Binding a mixed surface on a GIY-YIG domain-containing protein

A binder for this site must cover hydrophobic side chains while accommodating the charged groups around them. The target, a GIY-YIG domain-containing protein from unclassified Caudoviricetes, presents aromatic and aliphatic residues on its strands and helices, with glutamate and arginine nearby. Burying the former is generally favorable, whereas taking water from the latter is costly without a polar partner. Every statement about binding here comes from a computed assessment of a predicted structure, and nothing is measured.

The target sequence is: MQQAFHGETQYNKWSSTIWGRGKRKDVVTNGLYCIVHLGTGKFVMGRSKTVSKDVDQLIARIKGQASPWPKMNRLMEGDPENSNLELLEFPASQAEAKQIEGRIRIALKETKYSYLLLN

The starting minibinder, 91 residues long, is: MIEILIPALIAVAIIAYIIHKQAAKRNGVSPDEVSEEALDYLEKVAKKVVKHIAKELKEDGDDEELEKFKKIAENLNFRDYFKKLFKKLKR

Predicted starting complex, target first:
Amino acid sequence: MQQAFHGETQYNKWSSTIWGRGKRKDVVTNGLYCIVHLGTGKFVMGRSKTVSKDVDQLIARIKGQASPWPKMNRLMEGDPENSNLELLEFPASQAEAKQIEGRIRIALKETKYSYLLLN
Amino acid sequence: MIEILIPALIAVAIIAYIIHKQAAKRNGVSPDEVSEEALDYLEKVAKKVVKHIAKELKEDGDDEELEKFKKIAENLNFRDYFKKLFKKLKR
Repeated sequence: MQQAFHGETQYNKWSSTIWGRGKRKDVVTNGLYCIVHLGTGKFVMGRSKTVSKDVDQLIARIKGQASPWPKMNRLMEGDPENSNLELLEFPASQAEAKQIEGRIRIALKETKYSYLLLN
Repeated sequence: MIEILIPALIAVAIIAYIIHKQAAKRNGVSPDEVSEEALDYLEKVAKKVVKHIAKELKEDGDDEELEKFKKIAENLNFRDYFKKLFKKLKR
């Protein structure tokens, strides 16, 4: 009972950190990111040991149409606002992040939405 | 319009669902229920998508399609939609 209750408390802290800390976002170092173009649902994902720093740099590059993803650059043509991108950052080991990426790819394939993943 | 809305919601829902399952597993909690905070987040994202589509319809000058879209969006229960979607993804 106590162990299960403690697990739920830690889960709620993780959920709050991931989904809705509002203005004060914890820096994510080792983990996974997803950058979603909200107008189309098309997105890129990746792993990094410096997620929050890399995402900040990638967003600047995407806004300048200089990201490493030509399809994302094209989507952002004429639309410089960050409000059209949704950013998700998840702290994880590189091995865990790789598992999550794999599971996302499988879910996209099973639902016939593989075309949404741009990288 | 629905064709545009659904892919955006699906992308964020799939990402959120997979992350949710991993967070639950990491903490020894059953992944059968999505947290209220995750649903709150998804609802906020869905509203951002609705605003984006409505803005584009307004800029295109398609007033009939804009009003049709607004009525559809006003009647959507995004939380119920995401709960149903997660049940399908669970299988």

The binder meets the target mainly through its first two helices. Each variant is compared with the parent, the best design so far, and its replacements are carried forward only if it becomes the new parent.

We begin with P7N and E37A. Binder Pro7, in the first helix, rests on target Leu116, and binder Glu37, in the second, on target Ser15. Per the model, the pair probably leaves recognition of the target intact, and the parent stays. Both contacts survive, and the asparagine adds a hydrogen bond to target Tyr115, without evident net benefit.

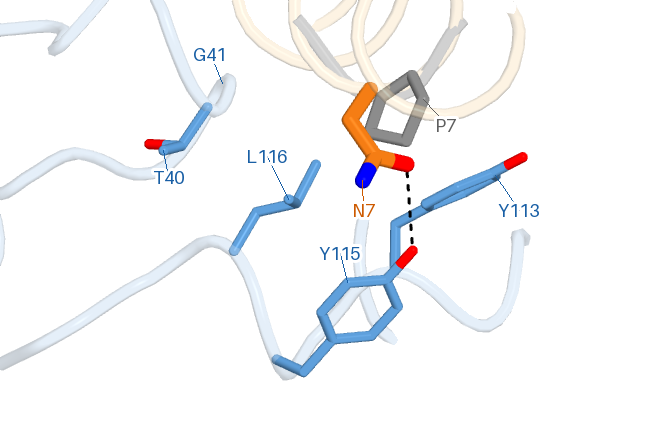
P7N near target Tyr115 and Leu116, with the old side chain gray, the new one orange and target residues blue. Each close-up shows one of several predicted models, with close polar atoms joined by dashes; a bond that most other predictions lack is treated as absent in the text.

Next come N27D, V45I and K55Q. Binder Asn27 lies against target Gln10 and Tyr11, binder Val45 meets target Glu86, and binder Lys55 has no regular partner. For this variant, predicted binding deteriorates. The isoleucine keeps its contact, but the aspartate only grazes target Gln10, so looser packing at the end of the first helix may contribute.

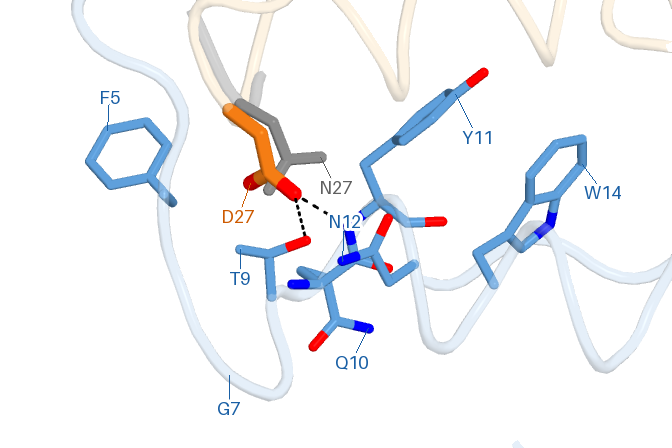
N27D beside target Gln10 and Tyr11.

I19E and E37Q alter binder Ile19, which sits against target Trp19 and Phe90, and binder Glu37, beside target Ser15. For the modelled complex, this is a strongly affinity-reducing change. No reliable binding arrangement emerges. A plausible cause is the cost of burying a carboxylate between aromatic rings.

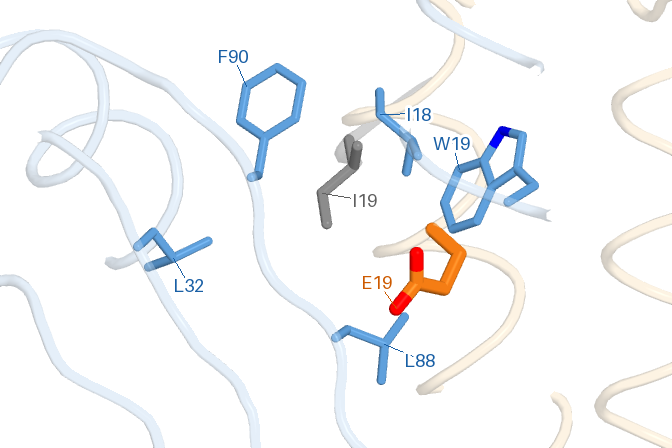
I19E overlaid on the parent's pose, near target Trp19 and Phe90.

Three replacements are made in the first helix: I10L, A16P and A24S. The original residues respectively touch target Tyr113, touch target Trp19 and brush target Tyr11. The predicted outcome for binding is a steep decline. The binder cannot be placed with confidence, perhaps because proline, lacking an amide hydrogen, interrupts the helix.

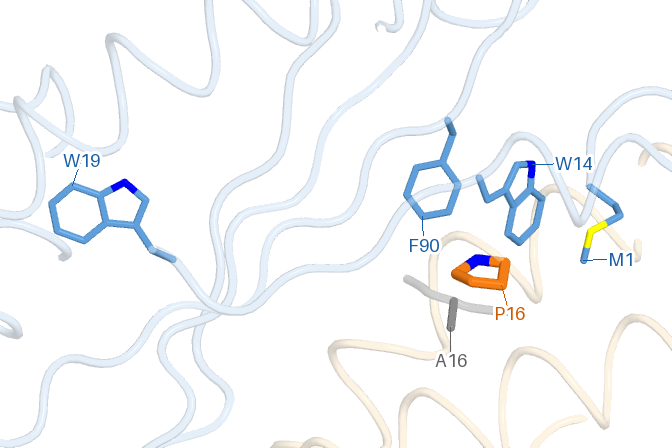
A16P near target Trp14, Trp19 and Phe90.

Consider P7K, K25F and E33I. Binder Pro7 contacts target Leu116, binder Lys25 sits near the like charge of target Arg103, and binder Glu33, in a loop, has no lasting contact. Per the model, the set probably impairs recognition. The binder docks differently, with the new lysine against target Glu96, Gln99 and Ile100 and the phenylalanine near target Tyr11 and Leu38. Such a rearrangement obscures any single cause.

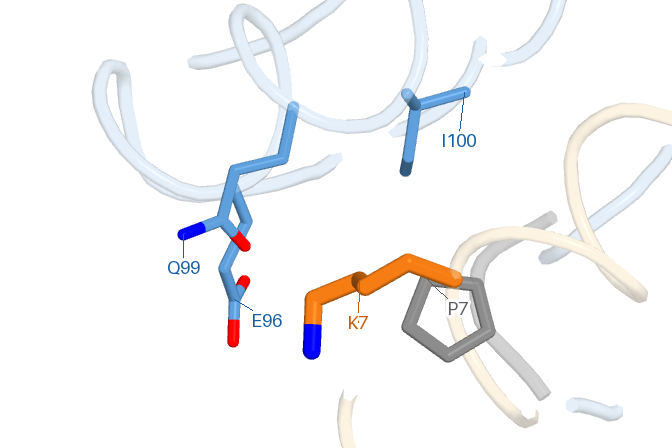
P7K near target Glu96, Gln99 and Ile100, with the parent overlaid on the new pose.

Another variant combines I6L, R26E and N27Q. Binder Ile6 skims target Tyr113, and binder Asn27 meets target Gln10 and Tyr11. Binder Arg26 lies on target Phe90, hydrogen-bonds to the backbone of target Pro91 and forms a salt bridge with target Glu96. Predicted binding deteriorates sharply. The binder shifts, and its new glutamate faces target Glu96, suggesting that repulsion has replaced attraction.

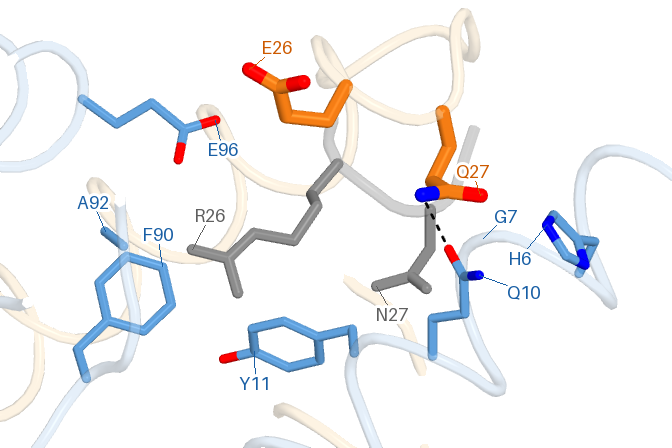
R26E and N27Q near target Gln10, Phe90 and Glu96.

V12T and A23P change binder Val12, lightly touching target Val36 and Leu38, and binder Ala23, against target Tyr11. Together they are predicted to be strongly affinity-reducing. No dependable pose remains, and a proline within the first helix is again a likely cause.

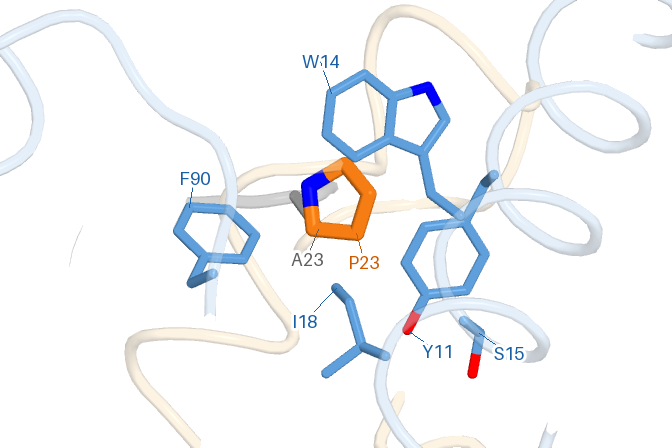
A23P overlaid on the parent's pose, near target Tyr11 and Trp14.

The binder next receives I15N, I19R and V49A. Its Ile15 covers target Cys34 and Phe43, its Ile19 target Trp19 and Phe90, and its Val49 target Leu38. The computed outcome for binding is a large decline. The model finds no convincing complex, probably because polar groups are poor substitutes in this hydrophobic center.

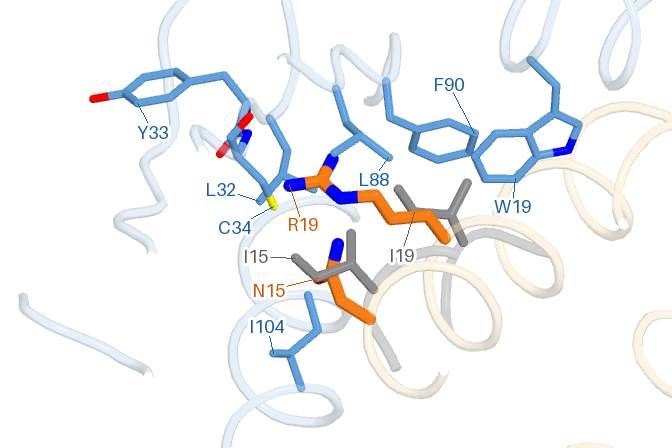
I15N and I19R overlaid on the parent's pose, near target Trp19, Cys34 and Phe90.

A16G and N27Y affect binder Ala16, on target Trp19, and binder Asn27, on target Gln10 and Tyr11. Per the model, they probably impair recognition. The tyrosine keeps both partners and adds target Gly7, but the glycine scarcely reaches target Trp19. Lost packing and a more flexible helix may outweigh the added contact.

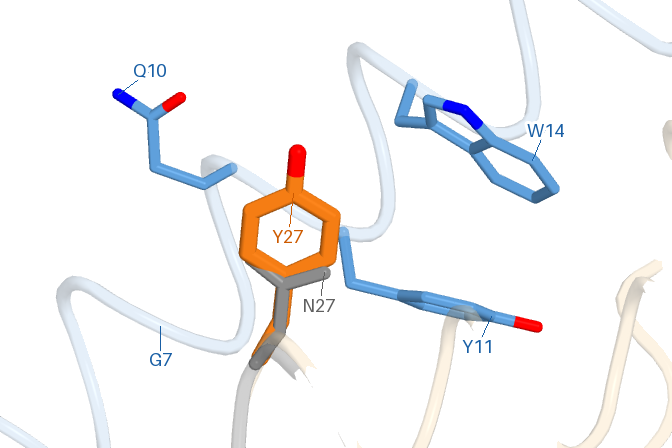
N27Y beside target Gly7, Gln10 and Tyr11.

P7N now returns with I10V, where binder Pro7 and Ile10 touch target Leu116 and Tyr113 respectively. For this variant, predicted binding improves, and it becomes the parent. Binder Asn7 hydrogen-bonds to target Tyr115 and nestles against it and Leu116, while the smaller valine still reaches target Tyr113. Since P7N gives no gain alongside E37A, the valine or the combination may matter, but neither replacement is tested alone.

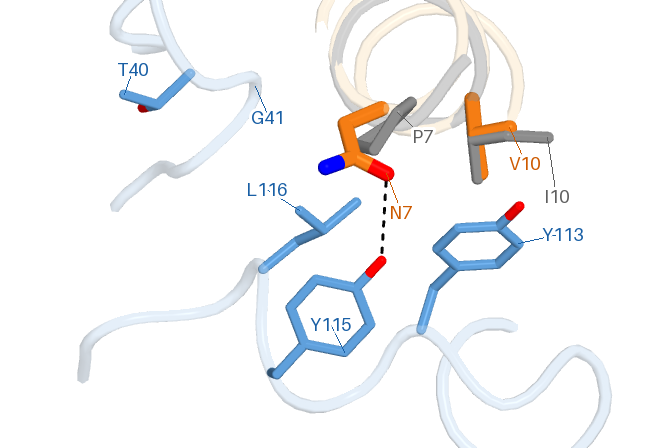
P7N and I10V beside target Tyr113, Tyr115 and Leu116.

Take I4N with Q22W. Binder Ile4 grazes target Gly39, while binder Gln22 lies among target Phe90, Glu96 and Ile100 and hydrogen-bonds to target Glu96 and Arg103. In the modelled complex, the change is strongly affinity-reducing. The binder adopts another pose, with the tryptophan at target Thr40, Gly41 and Tyr113 and the asparagine bonded to target Gln99. The bulky indole may be unable to reproduce glutamine's polar contacts.

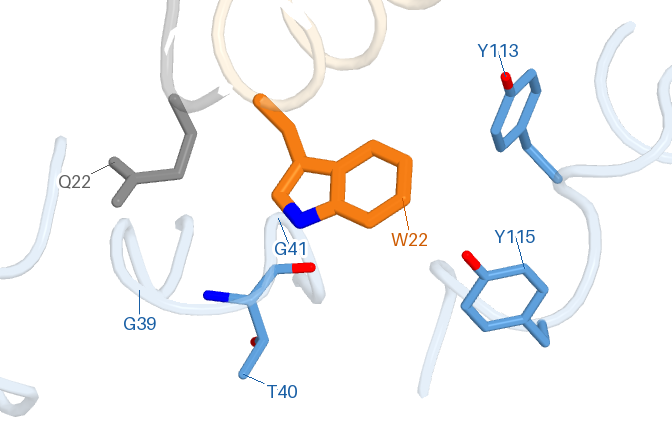
Q22W near target Thr40, Gly41 and Tyr113, with the parent overlaid on the new pose.

The next replacements are V12P and L89W. Binder Val12 now rests on target Val36, and binder Leu89, in the fourth helix, brushes target Ala107 and Thr111. The expected outcome for binding is a decline. The proline keeps its contact and the tryptophan remains peripheral, but binder Asn7 loses target Tyr115 and Leu116, possibly through distortion of the helix.

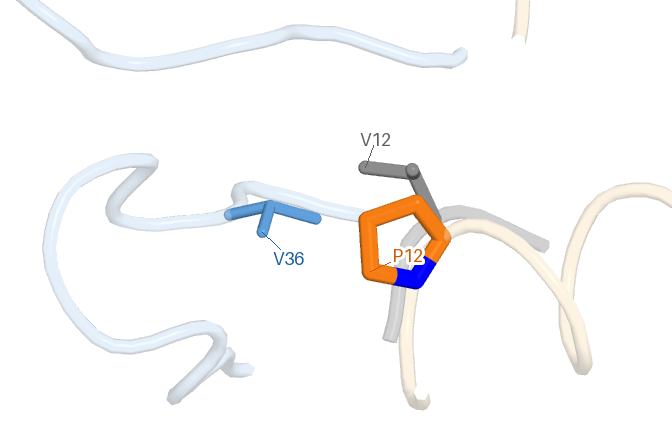
V12P beside target Val36.

V10P and A23R replace binder Val10, on target Tyr113, and binder Ala23, now on target Trp14. Per the model, they probably impair recognition. The arginine gains a salt bridge to target Glu8 and the proline retains target Tyr113, yet binder Asn7 loses its packing. Proline may again unsettle this end of the helix.

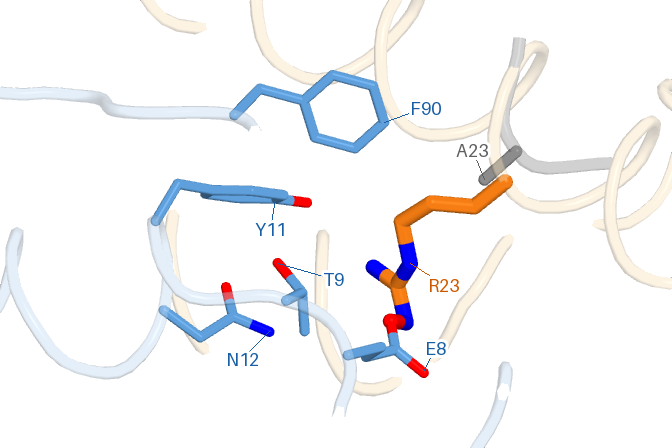
A23R near target Glu8, Tyr11 and Phe90, with the parent overlaid on the new pose.

Now consider I18S, V49S and H52Y. Binder Ile18 touches target Ile100, Arg103 and Ile104. In the second helix, binder Val49 meets target Leu38, and binder His52 touches target Gly39 and hydrogen-bonds to target Asn84. Predicted binding improves, making this variant the parent. Binder Ser18 retains target Arg103 and Ile104, binder Ser49 hydrogen-bonds to the backbone of target Leu38, and binder Tyr52 lies against target Leu38 and Asn84. A hydroxyl and a broad ring plausibly suit these loops, which offer both backbone and side-chain contacts, though the credit cannot be divided among the three.

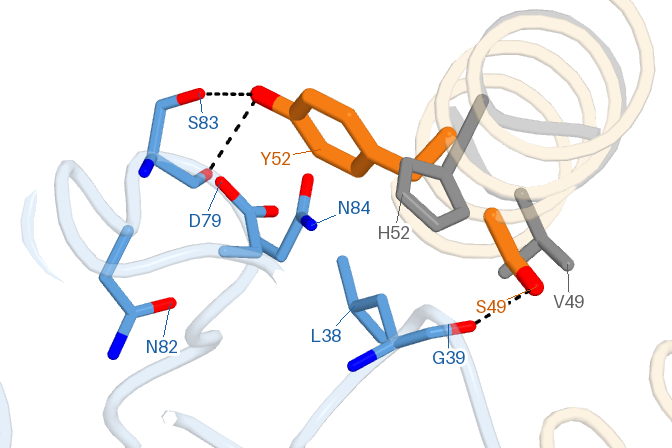
V49S and H52Y near target Leu38, Gly39 and Asn84.

A8F, I19Y and R26K follow. Binder Ala8 skims target Leu38 and Gly41, binder Ile19 now touches target Ile18 and Phe90, and binder Arg26 engages target Phe90, Pro91 and Glu96. The change is computed to be strongly affinity-reducing. The binder shifts, with the phenylalanine reaching target Trp19 and Val36 and the tyrosine target Phe90 and Ile100. The lysine keeps only the salt bridge. Added bulk may displace the helix while its anchor weakens.

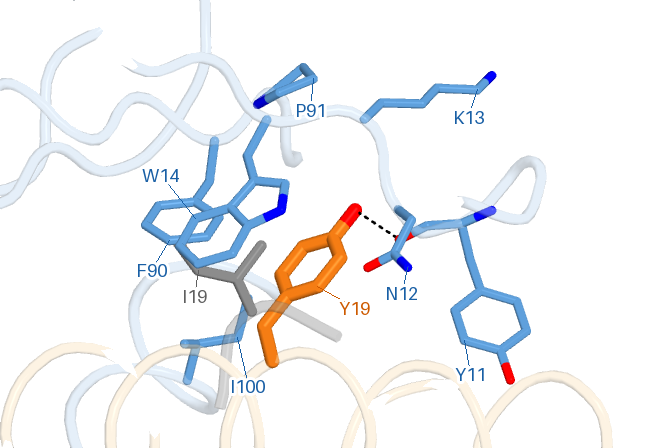
I19Y near target Trp14, Phe90 and Ile100.

The binder then receives I6M, A16D and N27Q. In this parent, its Ile6 and Asn27 only graze target Tyr113 and His6 respectively, and its Ala16 has no persistent partner. The predicted outcome for binding is a large decline. In a shifted pose, the aspartate hydrogen-bonds to target His6 and Tyr11 and pairs with target Lys13, while the glutamine meets target Phe5. These gains do not explain the result.

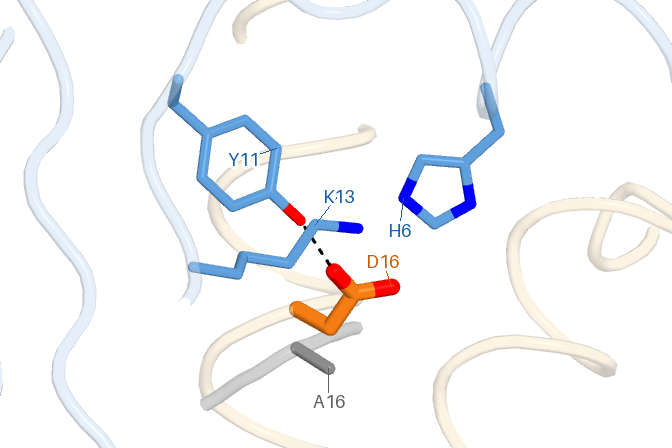
A16D among target His6, Tyr11 and Lys13.

Next are Q22Y, V34A and S35L. Binder Gln22 now hydrogen-bonds to target Gln99 and Arg103 and touches target Ile100. In the binder's loop, Val34 is unengaged and Ser35 brushes target Asn12. Per the model, the set probably leaves recognition intact, and the parent is retained. Despite a shift, the tyrosine preserves both hydrogen bonds and adds packing against target Phe90 and Glu96. Its hydroxyl may help explain why this variant fares better than the one with tryptophan.

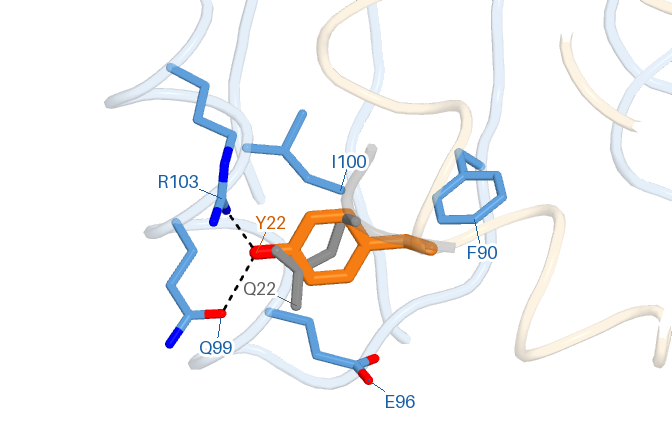
Q22Y among target Phe90, Gln99, Ile100 and Arg103.

I15P, A16M and Y41W involve both contact helices. Binder Ile15 covers target Cys34 and Phe43, binder Ala16 is free, and binder Tyr41 lies on target Trp19 and Glu86, hydrogen-bonding to the latter. Predicted binding deteriorates severely. No trustworthy pose results, plausibly because proline both removes a central hydrophobic side chain and disrupts the helix.

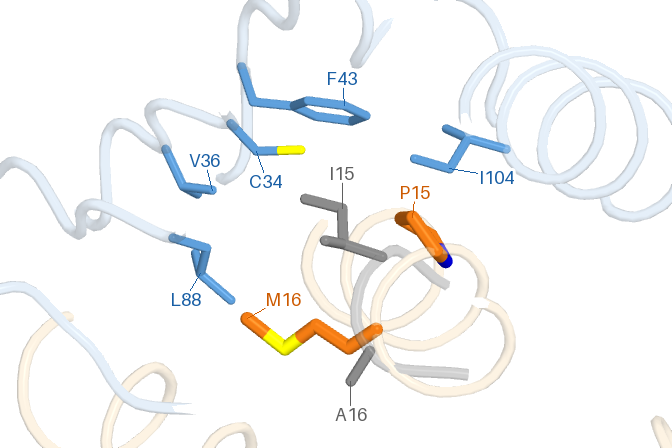
I15P and A16M overlaid on the parent's pose, near target Cys34, Val36 and Phe43.

H20T, R26Y and N27S replace binder Arg26, with its links to target Phe90, Pro91 and Glu96, and binder His20 and Asn27, which lightly touch target Tyr11 and His6 respectively. For the modelled complex, this is an affinity-reducing change. The tyrosine merely grazes target Glu96, and the other two make little or no contact. Losing arginine's salt bridge and backbone hydrogen bond is the likeliest reason.

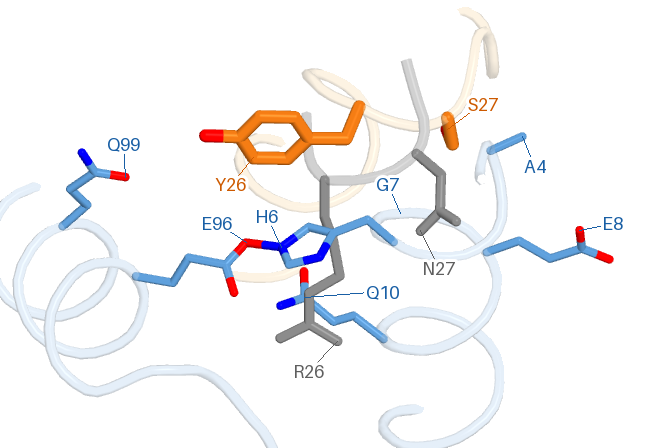
R26Y and N27S near target Gly7, Glu8 and Glu96.

The best design by prediction carries P7N, I10V, I18S, V49S and H52Y: MIEILINALVAVAIIAYSIHKQAAKRNGVSPDEVSEEALDYLEKVAKKSVKYIAKELKEDGDDEELEKFKKIAENLNFRDYFKKLFKKLKR

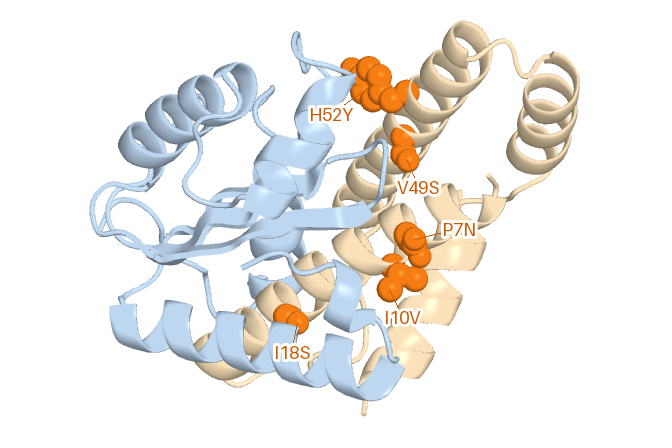
The final complex, with the target pale blue, the binder pale orange and side chains that differ from the start as orange spheres.

The predictions favor an unbroken first helix with a compact hydrophobic face: binder Val10, Ala11, Ile14, Ile15 and Ile19 against target Tyr113, Phe43, Leu108, Cys34 and Phe90 respectively. Around it they favor polar groups with defined partners, namely binder Asn7 at target Tyr115, a hydrogen-bonding glutamine or tyrosine at binder position 22, and binder Arg26 at target Pro91 and Glu96. A small serine is accommodated at binder position 18. On the second helix, binder Tyr41 and Lys48 engage target Glu86, while binder Ser49 and Tyr52 fit the loops at target Leu38 and Asn84.

The predictions disfavor proline from binder position 10 through 23 wherever it is tried, charge at position 19 and the loss of arginine at position 26. Because the replacements come in groups, these preferences are inferences, and they suggest preserving the helix and its existing anchors before adding new contacts.